# A minibinder against a Xanthomonas Fic/DOC family protein

The starting design was an 81-residue helical minibinder that laid its fifth helix across a Fic/DOC family protein from Xanthomonas, with its sixth helix alongside. Every structure here was modelled, and each gain, loss or tie was a computed estimate rather than a measurement.

Target sequence: MESIELGAPPFDLAYLRDLHRQLFDEVYDWAGRLRTVDIAKGTTRFCMAARIEPEAKQLLNQLNSTDLAVLSHSAQMRLIAELYGELNMIHPFREGNGRTQRLFFEHWLLLNGLTVSWKRVDAEPWIAACIAAVSCNYRPLTQLFDTCISEIEELY

Starting binder: SFLDELEEEKTRSRAINLIKEFSEEYTDEEVDEMSPEELVEAIKELKEGDDEEDYSAFLDKLEDLIFDYGIDEKEVFAAFR

Structure prediction before any mutation:
């Protein structure tokens, strides 16, 4: 997984699908393919399968047009959290959405001069923050990103 | 209930596949015979990996159980205690 190289922008749906393929090609026959069935488990309602492409294109166009450098730190964390939570509600794949999405954000943040360390956040508060984002409460996720995202200070 | 979900063949198969993919401590046969409690404990052991990729893979499997299969997060984390 750390062998998956940072690619060139744009960080669009094709980029996301390619990350899923690279992560899961030896695990799932359908690696890299968008789901074609609706997910109807539990209380969470994800994007209808027929809407994945248009919804993802719209969200990722917003992501790719965002200039993080003009935002305050707190506005950066809030916007990153909103984009992360919104992508999770699209939930484009049958499985492996979280890992794919985290790697996607690692790449996008890195090209914007930021790093993220998921290990700095405990699993239970992470899951709780993601659940809160389902109800469009992005504050818990914003707070967690403030603890685990850092600026790249020097090159080696 | 979500305990019933863990005993459903489909949810159990997902948990088993998670353990087989990311743990080298168990044979496939041992994983196939685990109780729900043993499955949760084996998933906790995946967190013992120290690098970012192992941790993100651990989170991914928790997320699949909770968001894709609808298991209540409170029940998952109660088993971790």
């Amino acid at each position: 997984m750390e062998s998956i190289e940072l690619g060139a922008p744009p960080f669009d749906l094709a980029y996301l699908r390619d990350l899923h393929r690279q992560l899961f090609d030896e695990v799932y026959d359908w690696a890299g393919r968008l789901r074609t069935v609706d997910i109807a488990k539990g209380t969470t309602r994800f994007c209808m399968a027929a809407r994945i492409e248009p919804e993802a294109k719209q969200l990722l166009n917003q992501l790719n047009s965002t200039d993080l450098a003009v935002l305050s730190h707190s506005a950066q964390m809030r916007l990153i959290a909103e984009l992360y939570g919104e992508l999770n509600m699209i939930h484009p794949f049958r499985e492996g959405n979280g890992r794919t999405q985290r790697l996607f954000f690692e790449h996008w943040l890195l090209l914007n001069g930021l790093t993220v360390s998921w290990k700095r956040v405990d699993a239970e508060p992470w899951i709780a923050a993601c659940i809160a984002a389902v109800s469009c409460n992005y504050r818990p996720l914003t707070q967690l990103f403030d603890t685990c995202i850092s600026e790249i200070e020097e090159l080696y | 209930s979500f305990l019933d979900e863990l005993e459903e063949e489909k949810t159990r198969s997902r948990a088993i596949n998670l353990i087989k993919e990311f743990s080298e401590e168990y044979t496939d046969e041992e994983v196939d015979e685990m109780s729900p409690e043993e499955l949760v404990e084996a998933i906790k052991e995946l967190k013992e990996g120290d690098d970012e990729e192992d941790y993100s893979a651990f989170l991914d499997k928790l997320e699949d159980l909770i968001f894709d299969y609808g298991i209540d997060e409170k029940e998952v984390f109660a088993a971790f205690r």

Helix 5 ran from the target's Trp118 and Lys119, past Arg99 and Arg102, to a hydrophobic surface around Trp126, Ile127 and Ile131. Helix 6 met the target's Ala123, Glu124, Ile127 and Ile131. Each trial mutated the baseline, meaning the best binder so far, and was compared with it.

## Helix 5 and its neighbour

The first trial changed glutamate 52 to glutamine and serine 56 to methionine. The glutamate had lain against target Ser117 and Lys119, hydrogen bonding to Ser117 and the backbone of Trp118 and Lys119, while the serine had hydrogen bonded to target Arg102. The pair ranked far worse. No reliable pose emerged, so the contacts offered no explanation.

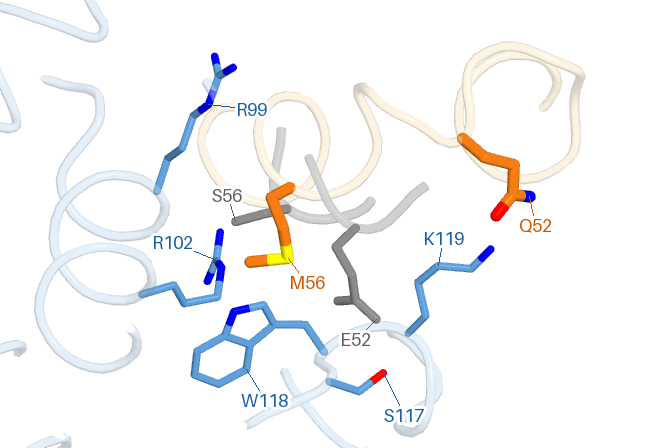
Glutamate 52 to glutamine and serine 56 to methionine, overlaid on the earlier pose near target Arg102 and Lys119, with old side chains gray, new ones orange and target residues blue. These views use one predicted model apiece and draw its polar contacts as dashes; the description keeps to bonds found in a majority of the models.

Trial 2 combined serine 56 to methionine with glutamate 63 to glutamine. Besides the serine's bonds, this concerned the glutamate's salt bridge to target Arg102, hydrogen bond to Trp126 and contact with Ile127. The variant was predicted to bind better and became the baseline. In a shifted pose, the methionine nestled against target Arg102, Trp118 and Trp126, the glutamine met Cys130, and binder Asp60 paired with Arg102. A flexible nonpolar chain plausibly suited the tryptophans, though neither mutation was tested alone.

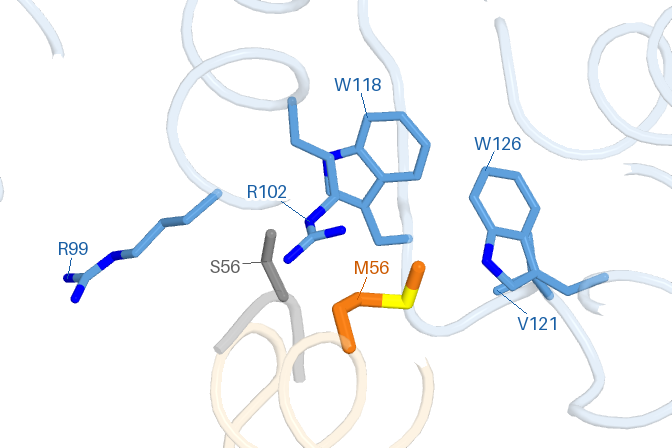
Serine 56 to methionine, with target Arg102, Trp118 and Trp126.

Next came leucine 59 to glutamate, isoleucine 66 to lysine and phenylalanine 77 to methionine. Between them, the old residues had covered target Ala123, Glu124, Trp126 and Ile127. This design scored far below the baseline and could not be placed with confidence. Putting two charges on a largely nonpolar surface was probably costly, but the loss of the ring could also have mattered.

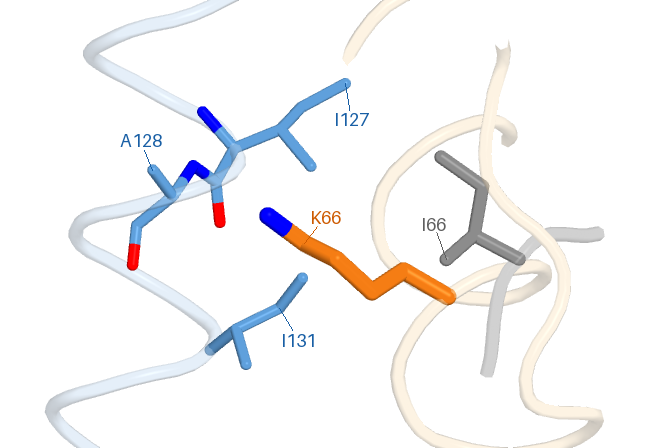
Isoleucine 66 to lysine, overlaid on the earlier pose beside target Ile127, Ala128 and Ile131.

## Around the target's Arg99 and Arg102

Trial 4 took glutamate 53 to valine. The glutamate had rested on target Arg99 and formed a salt bridge with Arg102. The ranking hardly moved, and the baseline stayed. Valine made no lasting contact, suggesting that this particular salt bridge was dispensable.

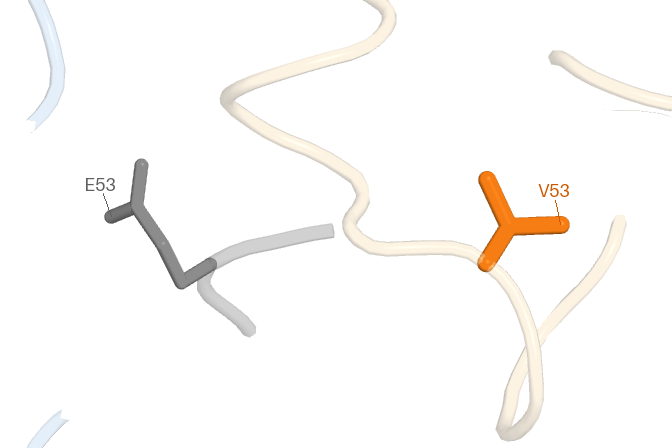
Glutamate 53 to valine, with the old binder overlaid on the new pose and no target residue close enough to draw.

One helical turn along, trial 5 changed alanine 57 to aspartate, where the alanine had only grazed target Arg102. The mutant ranked better and was carried forward. Aspartate formed a salt bridge with that arginine, so the gain likely came from placing a negative charge within easy reach of a positive one.

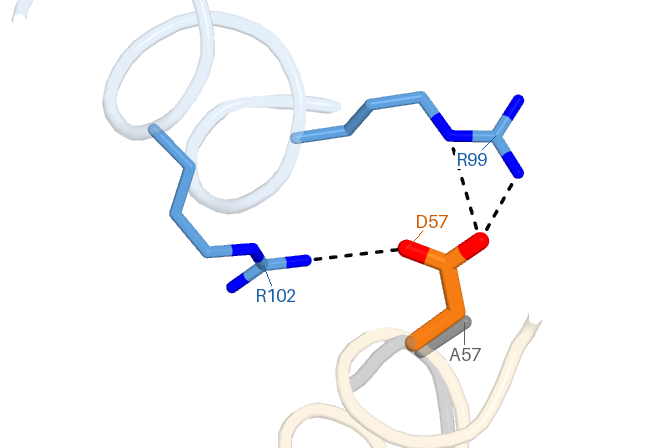
Alanine 57 to aspartate, with target Arg99 and Arg102.

## Helix 6 and the Ile127 surface

Trial 6 was phenylalanine 77 to leucine. The ring had sat on target Ala123, Glu124 and Ile127. Predicted binding was far worse, and the model found no dependable pose. Since leucine is also hydrophobic, the ring's size and flat shape apparently mattered.

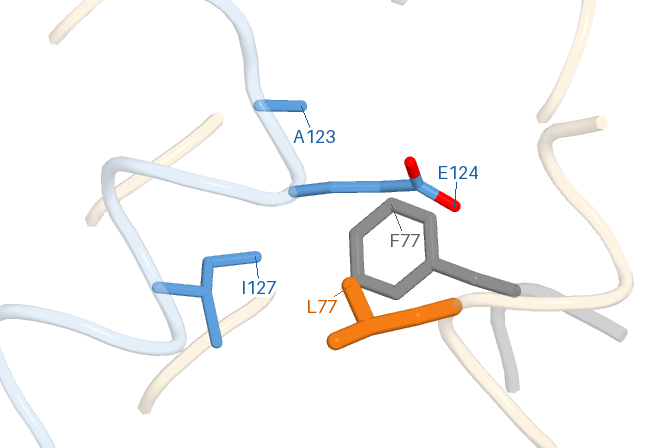
Phenylalanine 77 to leucine, with target Ala123, Glu124 and Ile127.

Trial 7 brought together valine 31 to isoleucine, glutamine 63 to glutamate and glutamate 73 to isoleucine. The valine had no regular target contact, the glutamine had touched target Ile127 and Cys130, and the glutamate Ile131. The combination scored below the baseline. The pose moved, with binder Glu63 pairing with target Lys41 and binder Ile73 lying on target Glu124, Ile127 and Ala128. Those contacts looked reasonable and did not account for the decline.

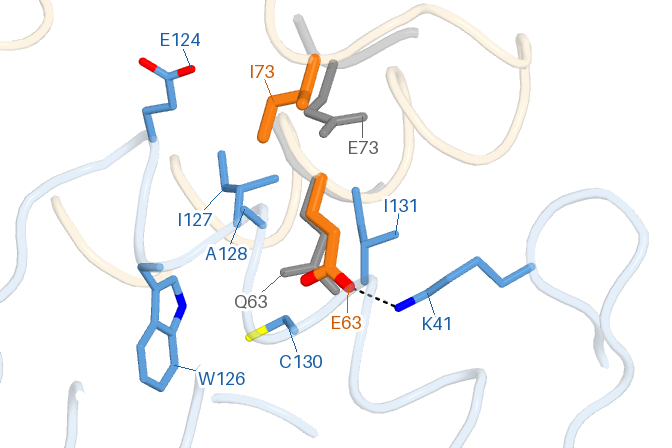
Glutamine 63 to glutamate and glutamate 73 to isoleucine, with target Lys41, Ile127, Cys130 and Ile131.

In trial 8, phenylalanine 77 to glycine removed the side chain covering target Ala123, Glu124 and Ile127. It ranked far worse. Only a backbone hydrogen bond to Glu124 was left at that position. As with leucine, losing the ring's broad contact was the likely cause, and glycine may also have loosened the helix.

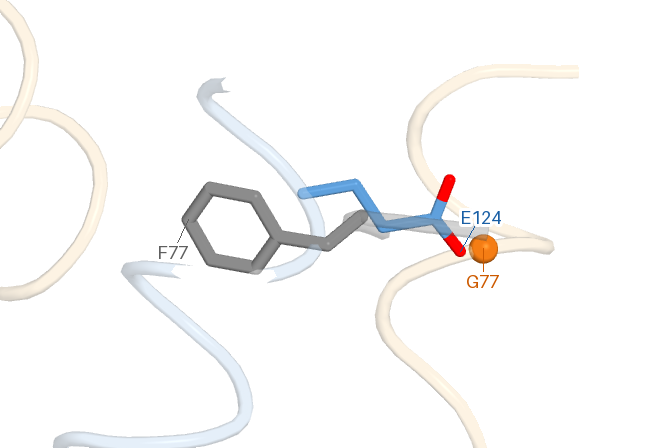
Phenylalanine 77 to glycine near target Glu124, with the old binder overlaid on the new pose.

## The Lys41 loop and back along helix 5

Trial 9 changed aspartate 68 to alanine, at a residue that had leaned on target Lys41. The variant was predicted to bind worse. Alanine just brushed target Gly42, and presumably lacked the reach and charge to engage this lysine-bearing loop.

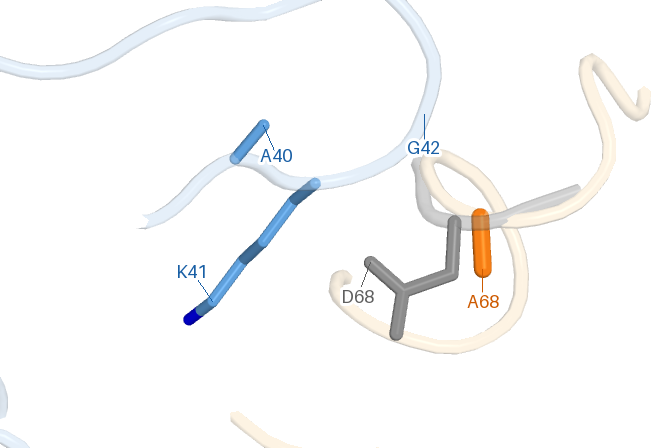
Aspartate 68 to alanine, with target Ala40, Lys41 and Gly42.

Next door, trial 10 changed phenylalanine 67 to aspartate. This ring had spanned target Lys41, Ile131 and Val134. The design scored level with the baseline and was not kept. Aspartate retained only the Lys41 contact. Perhaps a negative charge near the lysine offset the lost packing, or this ring had contributed little.

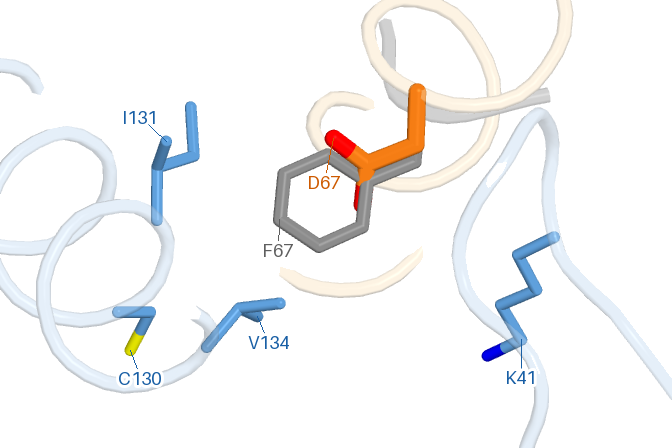
Phenylalanine 67 to aspartate, with target Lys41, Ile131 and Val134.

Trial 11 made three mutations: methionine 56 to aspartate, aspartate 57 to alanine and aspartate 64 to arginine. The methionine had contacted target Arg102, Trp118, Val121 and Trp126, and the aspartates had formed salt bridges with Arg102 and Lys41, respectively. The result fell far below the baseline in score. The binder shifted, its Asp56 pairing with target Arg99 and Arg102, its Ala57 losing contact, and its Arg64 reaching target Tyr28 and Glu95. The new salt bridges seemingly could not replace the old ones plus the tryptophan packing, though the blame could not be divided.

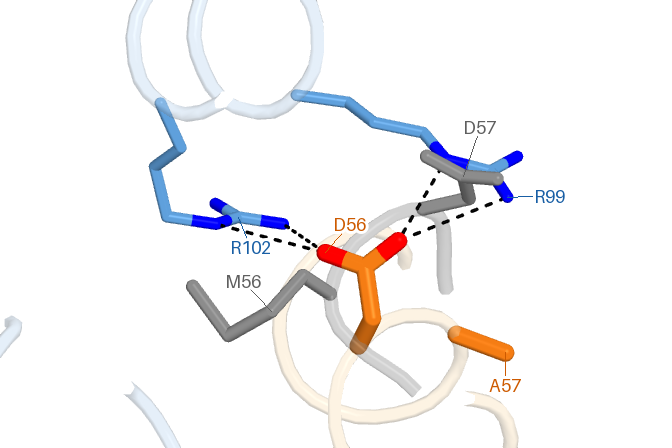
Methionine 56 to aspartate and aspartate 57 to alanine near target Arg99 and Arg102, with the old binder overlaid on the new pose.

Trial 12 paired leucine 59 to methionine with phenylalanine 67 to alanine. The leucine had rested on target Ala123 and Trp126, and the ring on Lys41, Ile131 and Val134. Together they ranked worse. Methionine kept the leucine's partners, while alanine only skimmed target Lys41 and Gly42. Alanine may have lost packing without aspartate's compensating charge, but a poorer methionine fit was also possible.

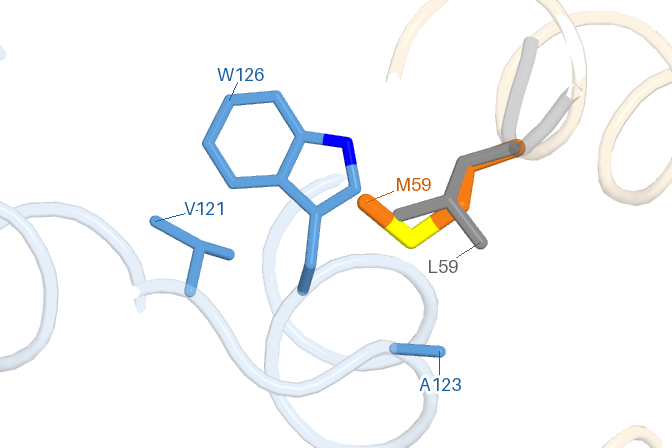
Leucine 59 to methionine, with target Val121, Ala123 and Trp126.

Trial 13 exchanged three aromatics: tyrosine 55 to tryptophan, phenylalanine 67 to tyrosine and phenylalanine 77 to tyrosine. The original tyrosine had hydrogen bonded to the backbone of target Val121 and Ala123, while the phenylalanines had occupied their patches around Ile131 and Ile127. This binder was predicted to bind far worse. Tryptophan kept the Val121 bond and merely rested on Ala123. Binder Tyr67 touched only target Ile131, and binder Tyr77 only Glu124. The larger, more polar rings probably fitted less closely, with no single culprit established.

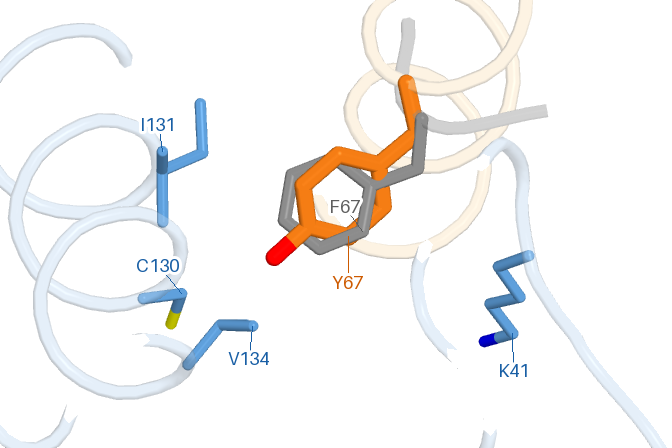
Phenylalanine 67 to tyrosine, with target Lys41, Ile131 and Val134.

Trial 14 changed phenylalanine 67 to methionine, again replacing the ring on target Lys41, Ile131 and Val134. It scored above the baseline and took its place. Methionine held on to Lys41 and Ile131 and added target Thr44, while binder Glu52 regained contact with target Trp118 and Lys119. A pliable chain may have fitted between loop and helix more easily than a rigid ring, while providing packing that aspartate and alanine could not.

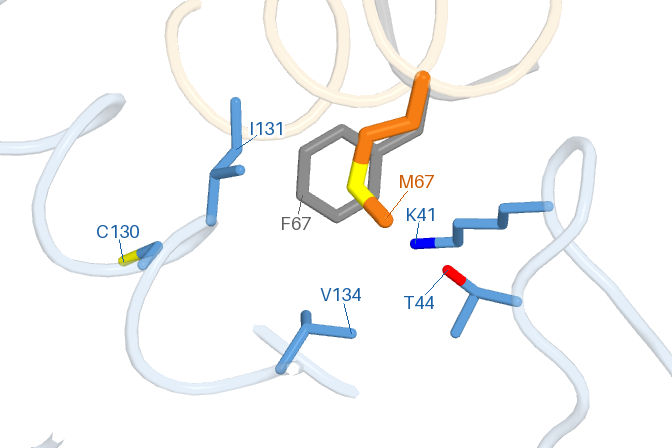
Phenylalanine 67 to methionine, with target Lys41, Thr44 and Ile131.

## Near the target's Trp118 and the arginines

Trial 15 tested glutamate 52 to glutamine alone. The glutamate had lain on target Trp118 and Lys119 and bonded to the Trp118 backbone, despite being close to the like-charged target Glu106. The mutant ranked worse. Glutamine made no persistent contact in this setting, and that loss may have outweighed any relief from repulsion.

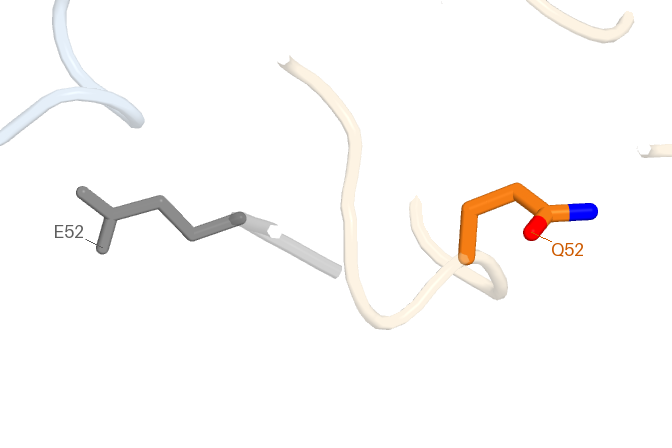
Glutamate 52 to glutamine, with the old binder overlaid on the new pose and no target residue close enough to draw.

Trial 16 changed aspartate 57 to tyrosine, where the aspartate by then bridged both target Arg99 and Arg102. The score dropped below the baseline's. Tyrosine made only glancing contact with Arg102, much as alanine had, which supported the idea that this position benefited from negative charge.

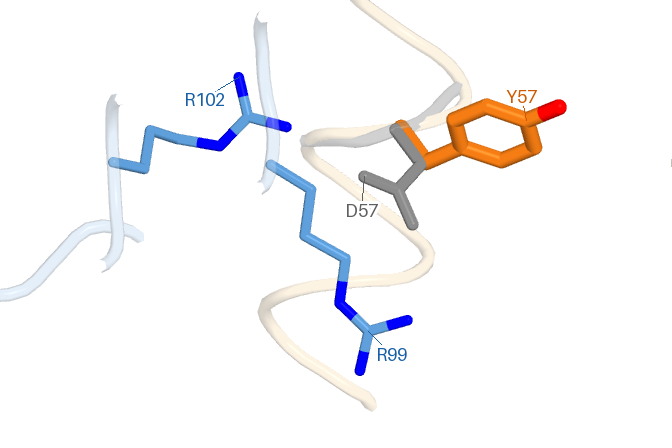
Aspartate 57 to tyrosine, with target Arg99 and Arg102.

In trial 17, glutamate 53 to aspartate shortened a side chain that had been touching target Met1. Predicted binding was essentially unchanged, so the baseline stood. Aspartate lay against target Arg99 instead. Like the valine result, this suggested a tolerant position.

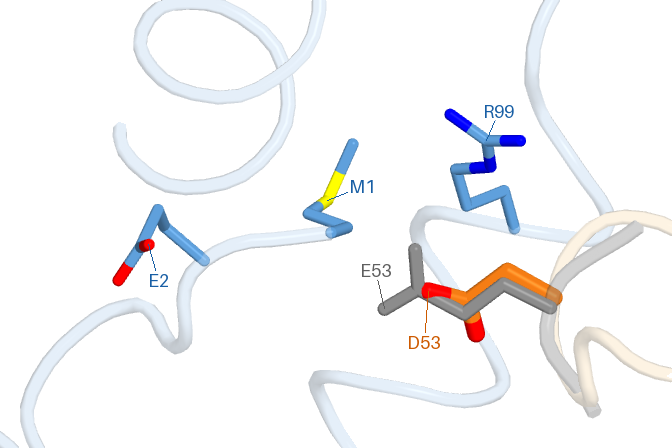
Glutamate 53 to aspartate, with target Met1, Glu2 and Arg99.

Trial 18 combined glycine 49 to leucine, glutamate 52 to glutamine and glutamate 53 to aspartate. The glycine, in a loop, had no sustained target contact, while the glutamates had touched target Trp118 and Lys119, and Met1, respectively. The trio ranked better and became the baseline. This time glutamine rested on Trp118 and Lys119 and hydrogen bonded to both backbones. Aspartate met target Arg99, though near the like-charged Glu106, and leucine stayed off the target. Neither glutamine nor aspartate had helped alone, so the gain seemed to depend on the leucine or the combination, perhaps through a reshaped loop that positioned the glutamine.

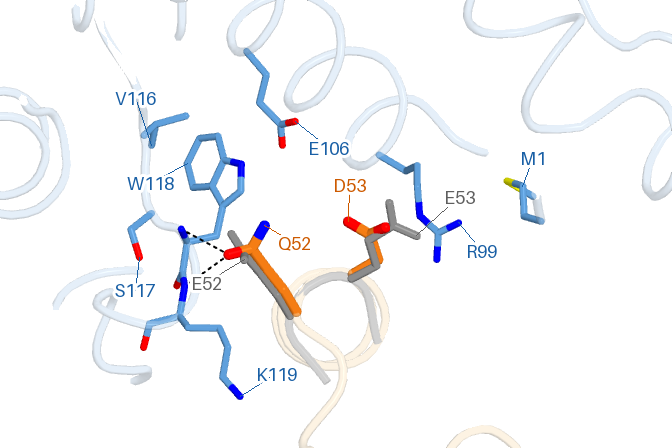
Glutamate 52 to glutamine and glutamate 53 to aspartate, with target Arg99, Glu106, Trp118 and Lys119.

## The whole interface

That design was the best overall, ranking far better than the start, with a confidently predicted interface. It carried the new residues Leu49, Gln52, Asp53, Met56, Asp57, Gln63 and Met67.

Final binder: SFLDELEEEKTRSRAINLIKEFSEEYTDEEVDEMSPEELVEAIKELKELDDQDDYMDFLDKLQDLIMDYGIDEKEVFAAFR

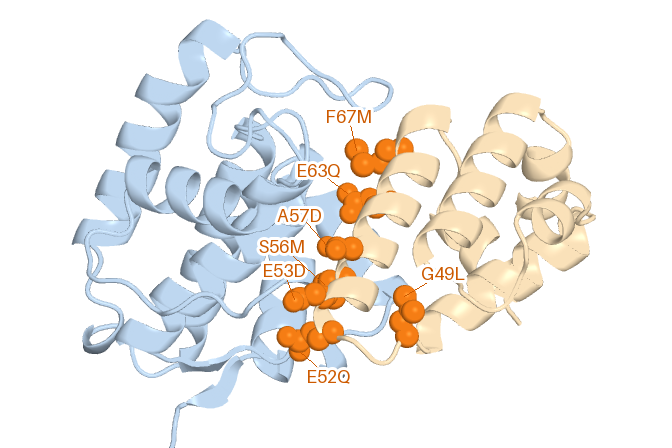
The final complex, with the target pale blue, the binder pale orange and side chains that differ from the start as orange spheres.

The predictions favored nonpolar packing flanked by well-placed acids. Binder Phe77 on target Ala123, Glu124 and Ile127 was the clearest requirement, since every design that replaced it ranked far worse. Binder Met56 and Leu59 covered the target's Trp126, though their individual contributions were not isolated, and flexible methionine was preferred at binder position 67, between target Lys41 and Ile131.

Around that core, the models favored aspartate at binder position 57 for target Arg99 and Arg102, supported by binder Asp60, and retained binder Asp64 and Asp68 at the target's Lys41 loop. Binder Tyr55 and Gln52 hydrogen bonded to the target backbone, the glutamine only in a suitable context, while position 53 tolerated change. The predictions argued against removing the binder's ring at 77 or its acids at 57 and 68 and, less directly, against charges at 56, 59 and 66 or enlarging several aromatics at once.